# Mutational analysis of a minibinder against an IrrE N-terminal-like protein

The target is an IrrE N-terminal-like domain-containing protein from Eubacteriales, possibly a single domain of it. The site lies in its C-terminal half and combines helices, strands and loops. The binder has 66 residues and faces the site with a long loop and its second helix.

Target: MNYEDLLNEYTDEDLIIKEKPLQSSNGRIYNNRIAIRKDMPTVDKTCTLAEELGHYYTSSGDILDQENISNRKQEHRARMWAYSKLLPLQFFVLAFKHGCRSIHETAEFLEVSEEFLVDCINAYYSKYGPFLETNGYLFMFSETGLNISKKIV

Starting binder: MKTAKERLKEVKKALKSAMKKHGWEASNGWLISQPPKDEESANQAIKRRAKMFELLIKYLEKKAKR

The two are predicted to dock like this:
């Protein structure tokens, strides 16, 4: 999913997304308005927008006791939302099948920044542990990387 | 006394055998990693990878007993 796909899917009358000449941050959210820094590579805009969307949807969809939620927990929720949207586990299988061999090749294939990709892998390591078996694939997560194996028949 | 590199090499062989035995294609070593900054960091990364592979072998053996 690229930047235009995110804009097309999530822009509506209730959520306004605009590019602005921001100087202190790459993205901002205030109520129903998201601002993305105009002067960035498109992959950085994609990752930033997904994170701001994460803040929007994890804040509005989980309001049971927001005053007890630390800023760190909210950042984690927003990032996990962004990862699940841009880098679901199935996309790593696609990169594996394509023959990607490095962070650079994988980030380029999946149309995300290398930093976003590495952060996502670390977050999935924390969430799933060192081994995850799903859909005929074995994911092996570590602090230093990811390995995928396919089930034999 | 075995070095961390020698231990990793032995564990990799054991892992390949365990994966084939339990119905998994041997991994081609597709890994996303940061290059180590110095020799001590490189040695620690090797030790952590060997430990992870040992845990994976145990995971595969435990699952196969079901």
């Amino acid at each position: 999913m690229n930047y235009e796909d995110l804009l097309n899917e999530y822009t509506d009358e209730d959520l306004i997304i605009k590019e602005k000449p921001l100087q202190s941050s790459n993205g901002r959210i205030y109520n129903n308005r998201i601002a993305i820094r105009k002067d960035m590579p498109t992959v950085d805009k994609t990752c930033t927008l997904a994170e701001e969307l994460g803040h929007y949807y994890t804040s509005s969809g989980d309001i049971l006791d927001q005053e007890n939620i630390s800023n760190r927990k909210q950042e984690h929720r927003a990032r996990m939302w962004a990862y699940s949207k841009l880098l679901p586990l199935q996309f790593f299988v696609l990169a594996f099948k394509h023959g990607c061999r490095s962070i650079h090749e994988t980030a380029e294939f999946l149309e995300v920044s290398e930093e976003f990709l590495v952060d996502c892998i670390n977050a999935y390591y924390s969430k799933y542990g060192p081994f995850l078996e799903t859909n005929g694939y074995l994911f092996m997560f570590s602090e230093t990387g990811l390995n995928i194996s396919k089930k034999i028949v | 006394m075995k070095t961390a590199k020698e231990r990793l090499k032995e564990v990799k062989k054991a892992l390949k055998s365990a994966m084939k035995k339990h119905g998994w294609e041997a991994s081609n070593g597709w890994l996303i990693s940061q290059p180590p900054k110095d020799e001590e960091s490189a040695n620690q990364a090797i030790k952590r990878r060997a430990k992870m592979f040992e845990l994976l072998i145990k995971y595969l053996e435990k699952k196969a007993k079901r």

All structures and outcomes here are computed predictions, not measurements. Each round mutates the current lead, initially the starting binder. Residues numbered up to 66 are the binder's; higher numbers are the target's.

## Round 1: W24F and L31R

Introduced into this binder, W24F and L31R are a neutral change for predicted binding, and are not kept. Both lie in the loop. The smaller F24 still rests against target E133, L138 and K151 but loses Y137 and K150, while R31 touches N147 as leucine did.

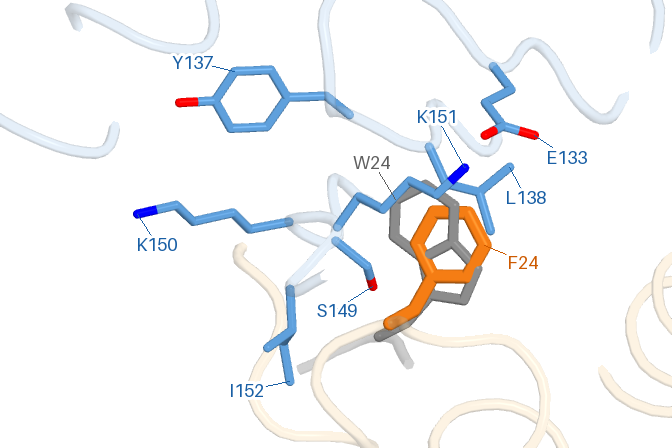
W24F near target E133, L138 and K151, with the old side chain gray, the new one orange and target residues blue. Dashes in these pictures mark polar contacts in a single prediction; a bond that most other predictions lack is treated as absent in the text.

## Round 2: E25M and Y59Q

Applied to the current lead, E25M and Y59Q are predicted to be detrimental to binding, and are dropped. Loop residue M25 retains the backbone hydrogen bond with target K150, and Q59, in helix 2, still meets F131. Losing an acid beside a lysine, or an aromatic ring beside a phenylalanine, could be responsible.

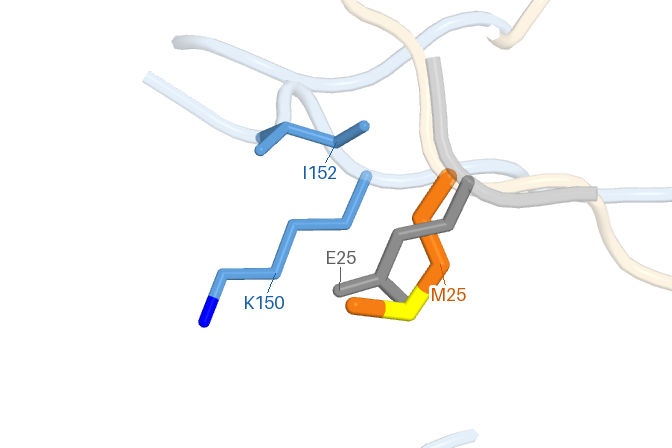
E25M beside target K150 and I152.

## Round 3: G23E, L56F and K63R

If G23E, L56F and K63R go ahead, the current lead is expected to remain the better binder, so it stays. Loop residue E23 preserves the backbone bond with target I152. In helix 2, F56 adds L138 to its contacts with F131 and M140, but M52 leaves F131. R63 keeps the salt bridge with E133 yet approaches the positive K151, which may repel it.

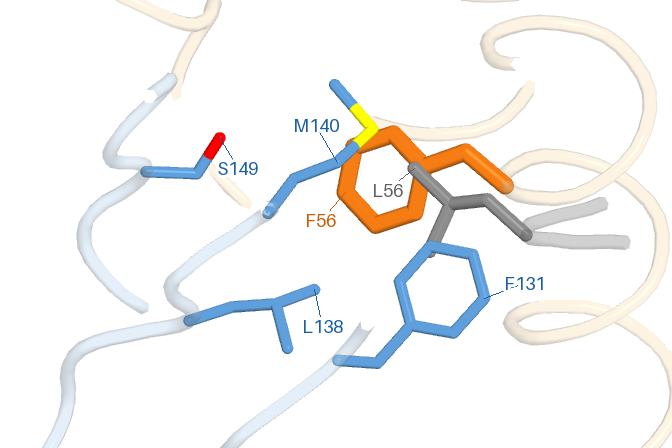
L56F among target F131, L138 and M140.

## Round 4: S27E, R49K and K63F

With S27E, R49K and K63F, modelled binding is poorer, and the set is discarded. The loop loses the hydrogen bond from S27 to target N147. In helix 2, uncharged F63 cannot form the salt bridge with E133, and K49 gives up a marginal contact with T144. The lost polar interactions plausibly explain the decline.

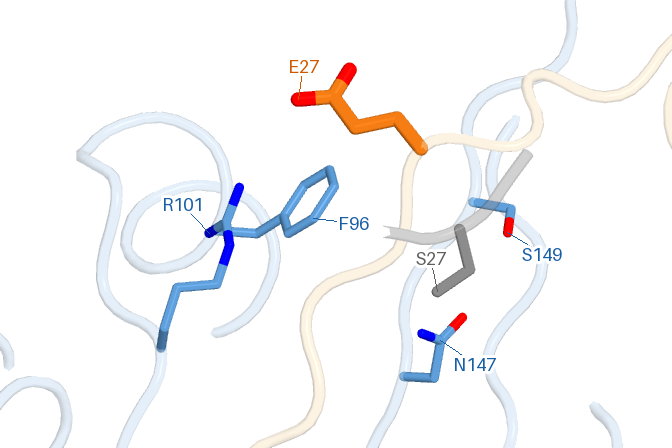
S27E near target N147 and S149.

## Round 5: A26P, S33L and A42R

By the model's reckoning, the A26P, S33L and A42R variant is a stronger binder, and it becomes the current lead. Serine at loop position 33 reached only target T144. Leucine keeps that backbone bond and extends to G145 and the hydrophobic I103 and I121. This burial is the likeliest benefit, though it is not isolated: P26 only grazes S149, and R42, in helix 2, makes no lasting contact.

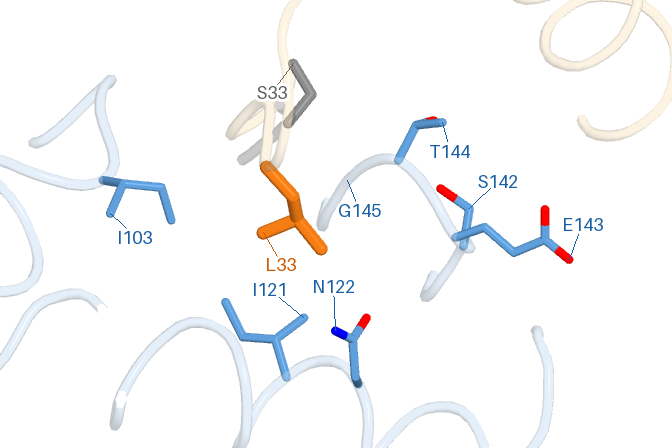
S33L with target I103, I121, T144 and G145.

## Round 6: L31D, I32Q and Y59T

Together, L31D, I32Q and Y59T are a predicted setback and are not retained. In the current lead, L31 now nestles against target F96, S102, I103 and T106 and bonds to the L146 backbone. Aspartate, poorly suited to a largely nonpolar surface, loses all of this. T59 lets go of F131 and E133, and new contacts from Q32 to I103 and T144 apparently fail to compensate.

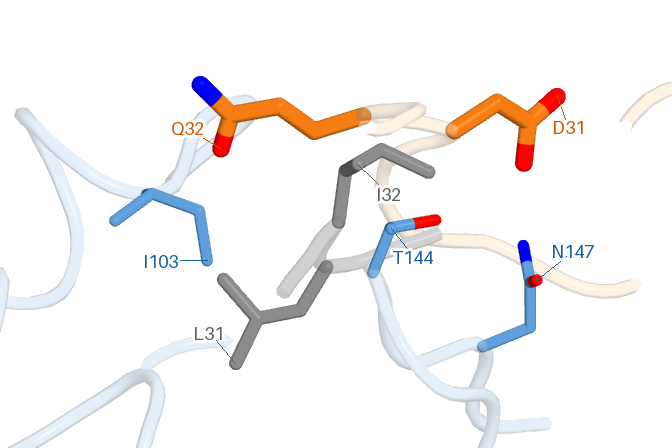
L31D and I32Q near target I103, T144 and N147, with the old binder laid onto the new pose.

## Round 7: M19K, W30F and L33F

M19K, W30F and L33F are predicted to be neutral for binding, leaving the current lead in place. The pose shifts, and F30 moves from the target's M140–N147 stretch toward A95, F96, C100, T106 and I148. F33 loses I103 and I121, while K19, in helix 1, gains a hydrogen bond to S149. Gains and losses seem to cancel.

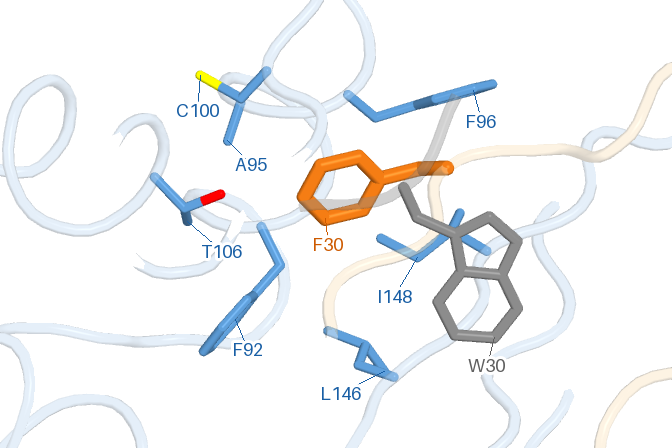
W30F near target F96, C100 and I148, with the old binder laid onto the new pose.

## Round 8: R48S

If R48S goes ahead, the current lead is expected to be matched, and the mutation is not adopted. This helix 2 arginine only brushes target E143 and T144, and serine makes no lasting contact. The long, charged side chain appears to contribute little.

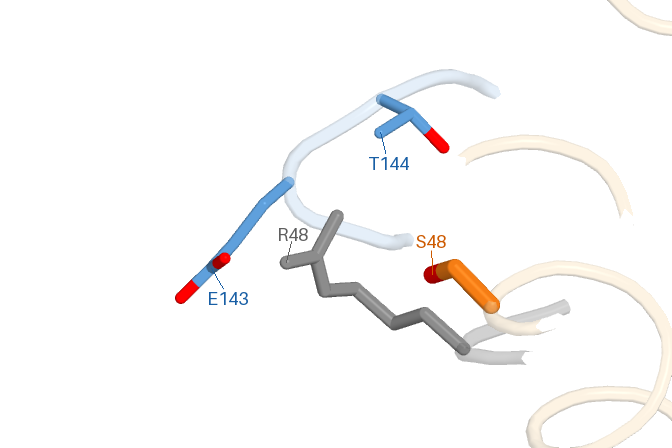
R48S near target E143 and T144.

## Round 9: I32P and L55K

With I32P and L55K, computed binding is better, and both are carried forward. Neither residue explains this directly: P32 touches the target only lightly, and K55, in helix 2, loosens leucine's contact with F131. Proline restricts backbone motion and may help set the loop, where W30 gains T144 while losing M140, and L31 now packs against L146.

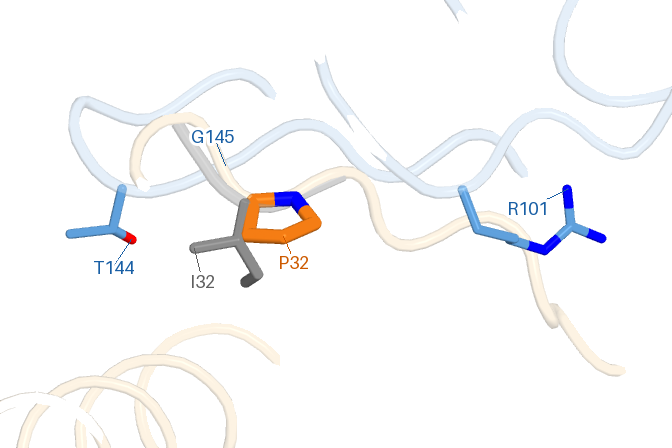
I32P near target R101, T144 and G145.

## Round 10: L31Q and L33A

The model rates the L31Q and L33A variant a far weaker binder, and it is set aside. L31 had lain against target F96, S102, I103 and L146, and L33 against I121 and the E143–G145 loop. Neither replacement holds any contact, and their backbone bonds with L146 and T144 vanish too. Hydrophobic bulk probably anchors this segment.

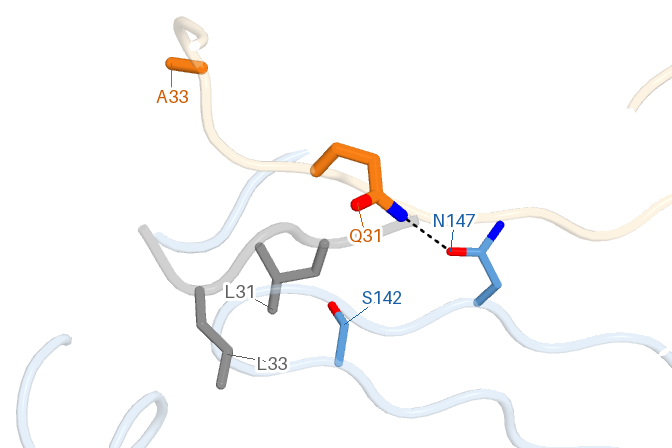
L31Q and L33A near target S142 and N147, with the old binder laid onto the new pose.

## Round 11: G29F

On its own, G29F is an improvement for predicted binding and joins the current lead. Glycine, lacking a side chain, merely skims the target. Phenylalanine packs against F96, N147 and I148, and a backbone hydrogen bond to N147 forms. The ring seems to cover a hydrophobic patch that glycine left open. Elsewhere, E25 gains a salt bridge with target K150.

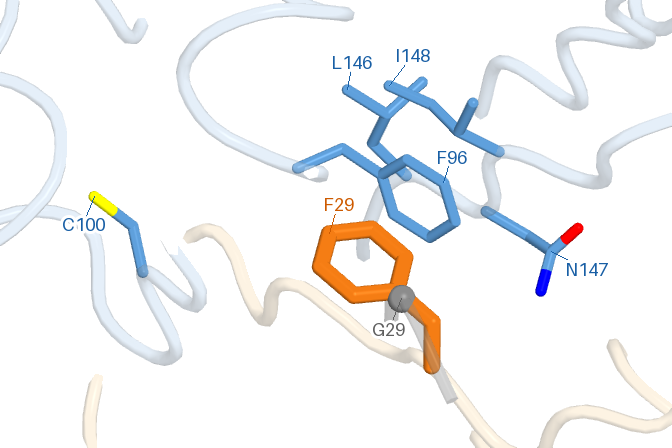
G29F against target F96, N147 and I148.

## Round 12: L31V, F53Y and L56F

L31V, F53Y and L56F are predicted to be strongly detrimental, and none is kept. The shorter V31 retains its backbone bond with target L146 but no longer packs against it. In helix 2, F56 exchanges N147 for F131 and L138, while Y53 stays peripheral. The E25–K150 salt bridge also breaks. No single mutation can be blamed.

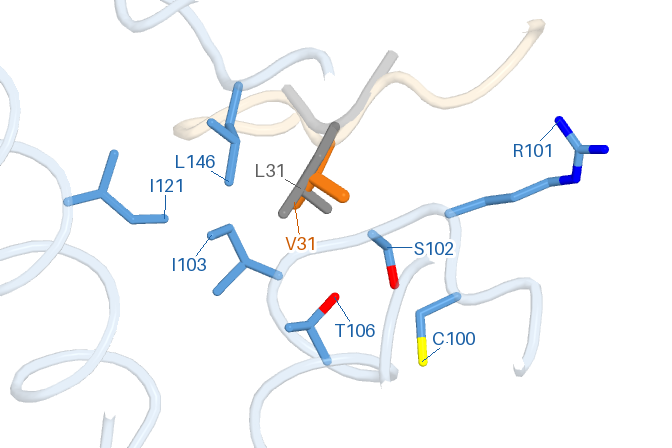
L31V near target S102, I103 and L146.

## Round 13: L15I

If L15I goes ahead, the current lead is expected to be by far the better binder, so leucine stays. Neither residue at this helix 1 position contacts the target. Isoleucine's β-branch may disturb the binder's own packing and, through it, the loop: the E25–K150 salt bridge and the F29–N147 and L31–L146 packing are lost.

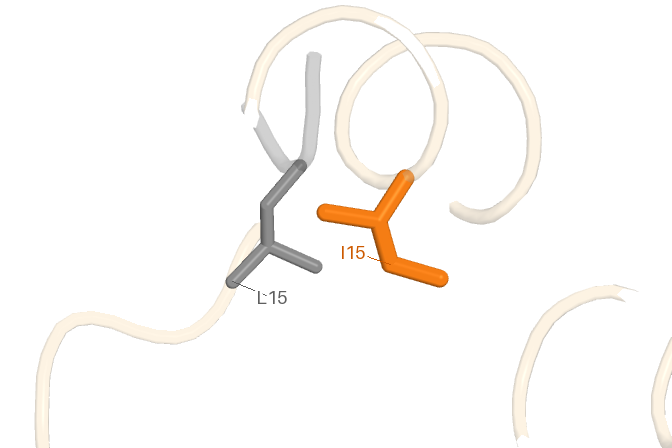
L15I, with no target residue close enough to be drawn.

## Round 14: Y59G

With Y59G, modelled binding is much poorer, and the mutation is rejected. Tyrosine packs against target F131 and L138, whereas glycine scarcely reaches F131 and may also destabilize helix 2. L60 picks up F131, but the loop suffers the same losses as with L15I.

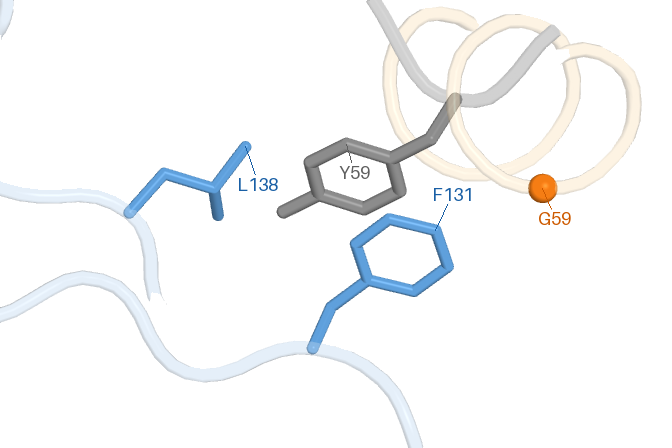
Y59G beside target F131 and L138.

## Round 15: E25T

By the model's reckoning, the E25T variant is a far weaker binder, and E25 is retained. Threonine keeps the backbone pairing with target K150 and adds a hydrogen bond to its backbone, but cannot form the salt bridge. The lost charge may matter, although F29 and L56 also stop packing against N147, and L31 against L146.

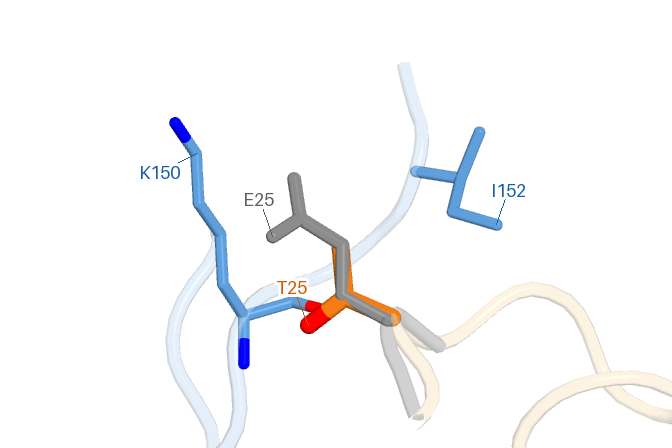
E25T beside target K150 and I152.

## Round 16: R7Q and E25T

Combined, R7Q and E25T are a predicted setback, and the current lead stands. T25 again lacks the salt bridge with target K150. The decline is smaller than with E25T alone, which the contacts do not explain, since position 7, in helix 1, engages the target in neither form.

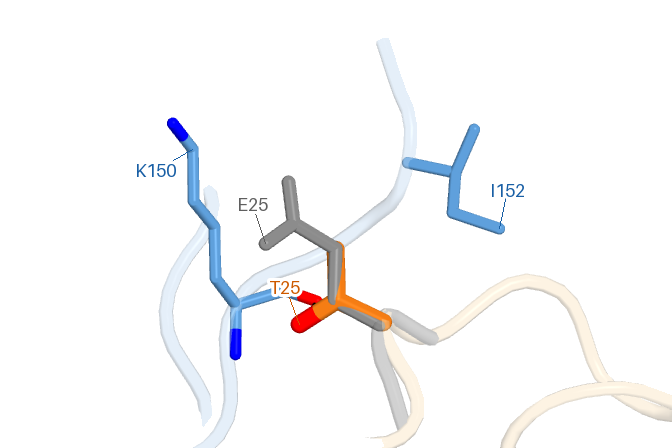
E25T near target K150 and I152.

## What the predictions favor

The best design comes from round 11 and carries A26P, G29F, I32P, S33L, A42R and L55K. It is predicted to bind far better than the starting binder, with a confidently modelled interface.

Final binder: MKTAKERLKEVKKALKSAMKKHGWEPSNFWLPLQPPKDEESRNQAIKRRAKMFEKLIKYLEKKAKR

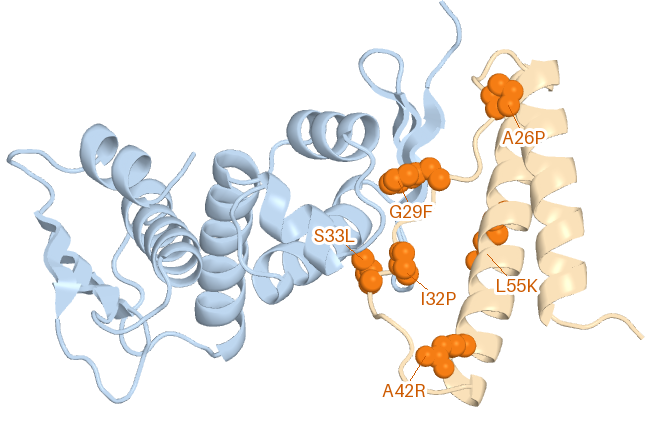
The final complex, with the target pale blue, the binder pale orange and side chains that differ from the start as orange spheres.

The predictions favor a binder loop that follows the target's T144–I152 segment, forming backbone hydrogen bonds through positions 23, 25, 29, 31 and 33. Hydrophobic side chains appear to secure it: phenylalanine at 29 against F96 and I148, leucine at 31 against I103 and L146, and leucine at 33 against I121. Only G29F is an isolated gain. Aromatic residues at 24 and 30 add packing, with phenylalanine tolerated at each in combination with other mutations.

On helix 2, the favored residues are tyrosine at 59 over target F131 and L138, and leucine at 56 against M140. Complementary charges complete the interface, with binder E25 meeting target K150 and binder K63 meeting target E133.

The predictions argue against removing the acid at 25 or the ring at 59 and, less directly, against small or polar residues at 31 and 33 once the loop is seated, or phenylalanine at 56. They also favor keeping L15, where even a conservative mutation away from the target is costly.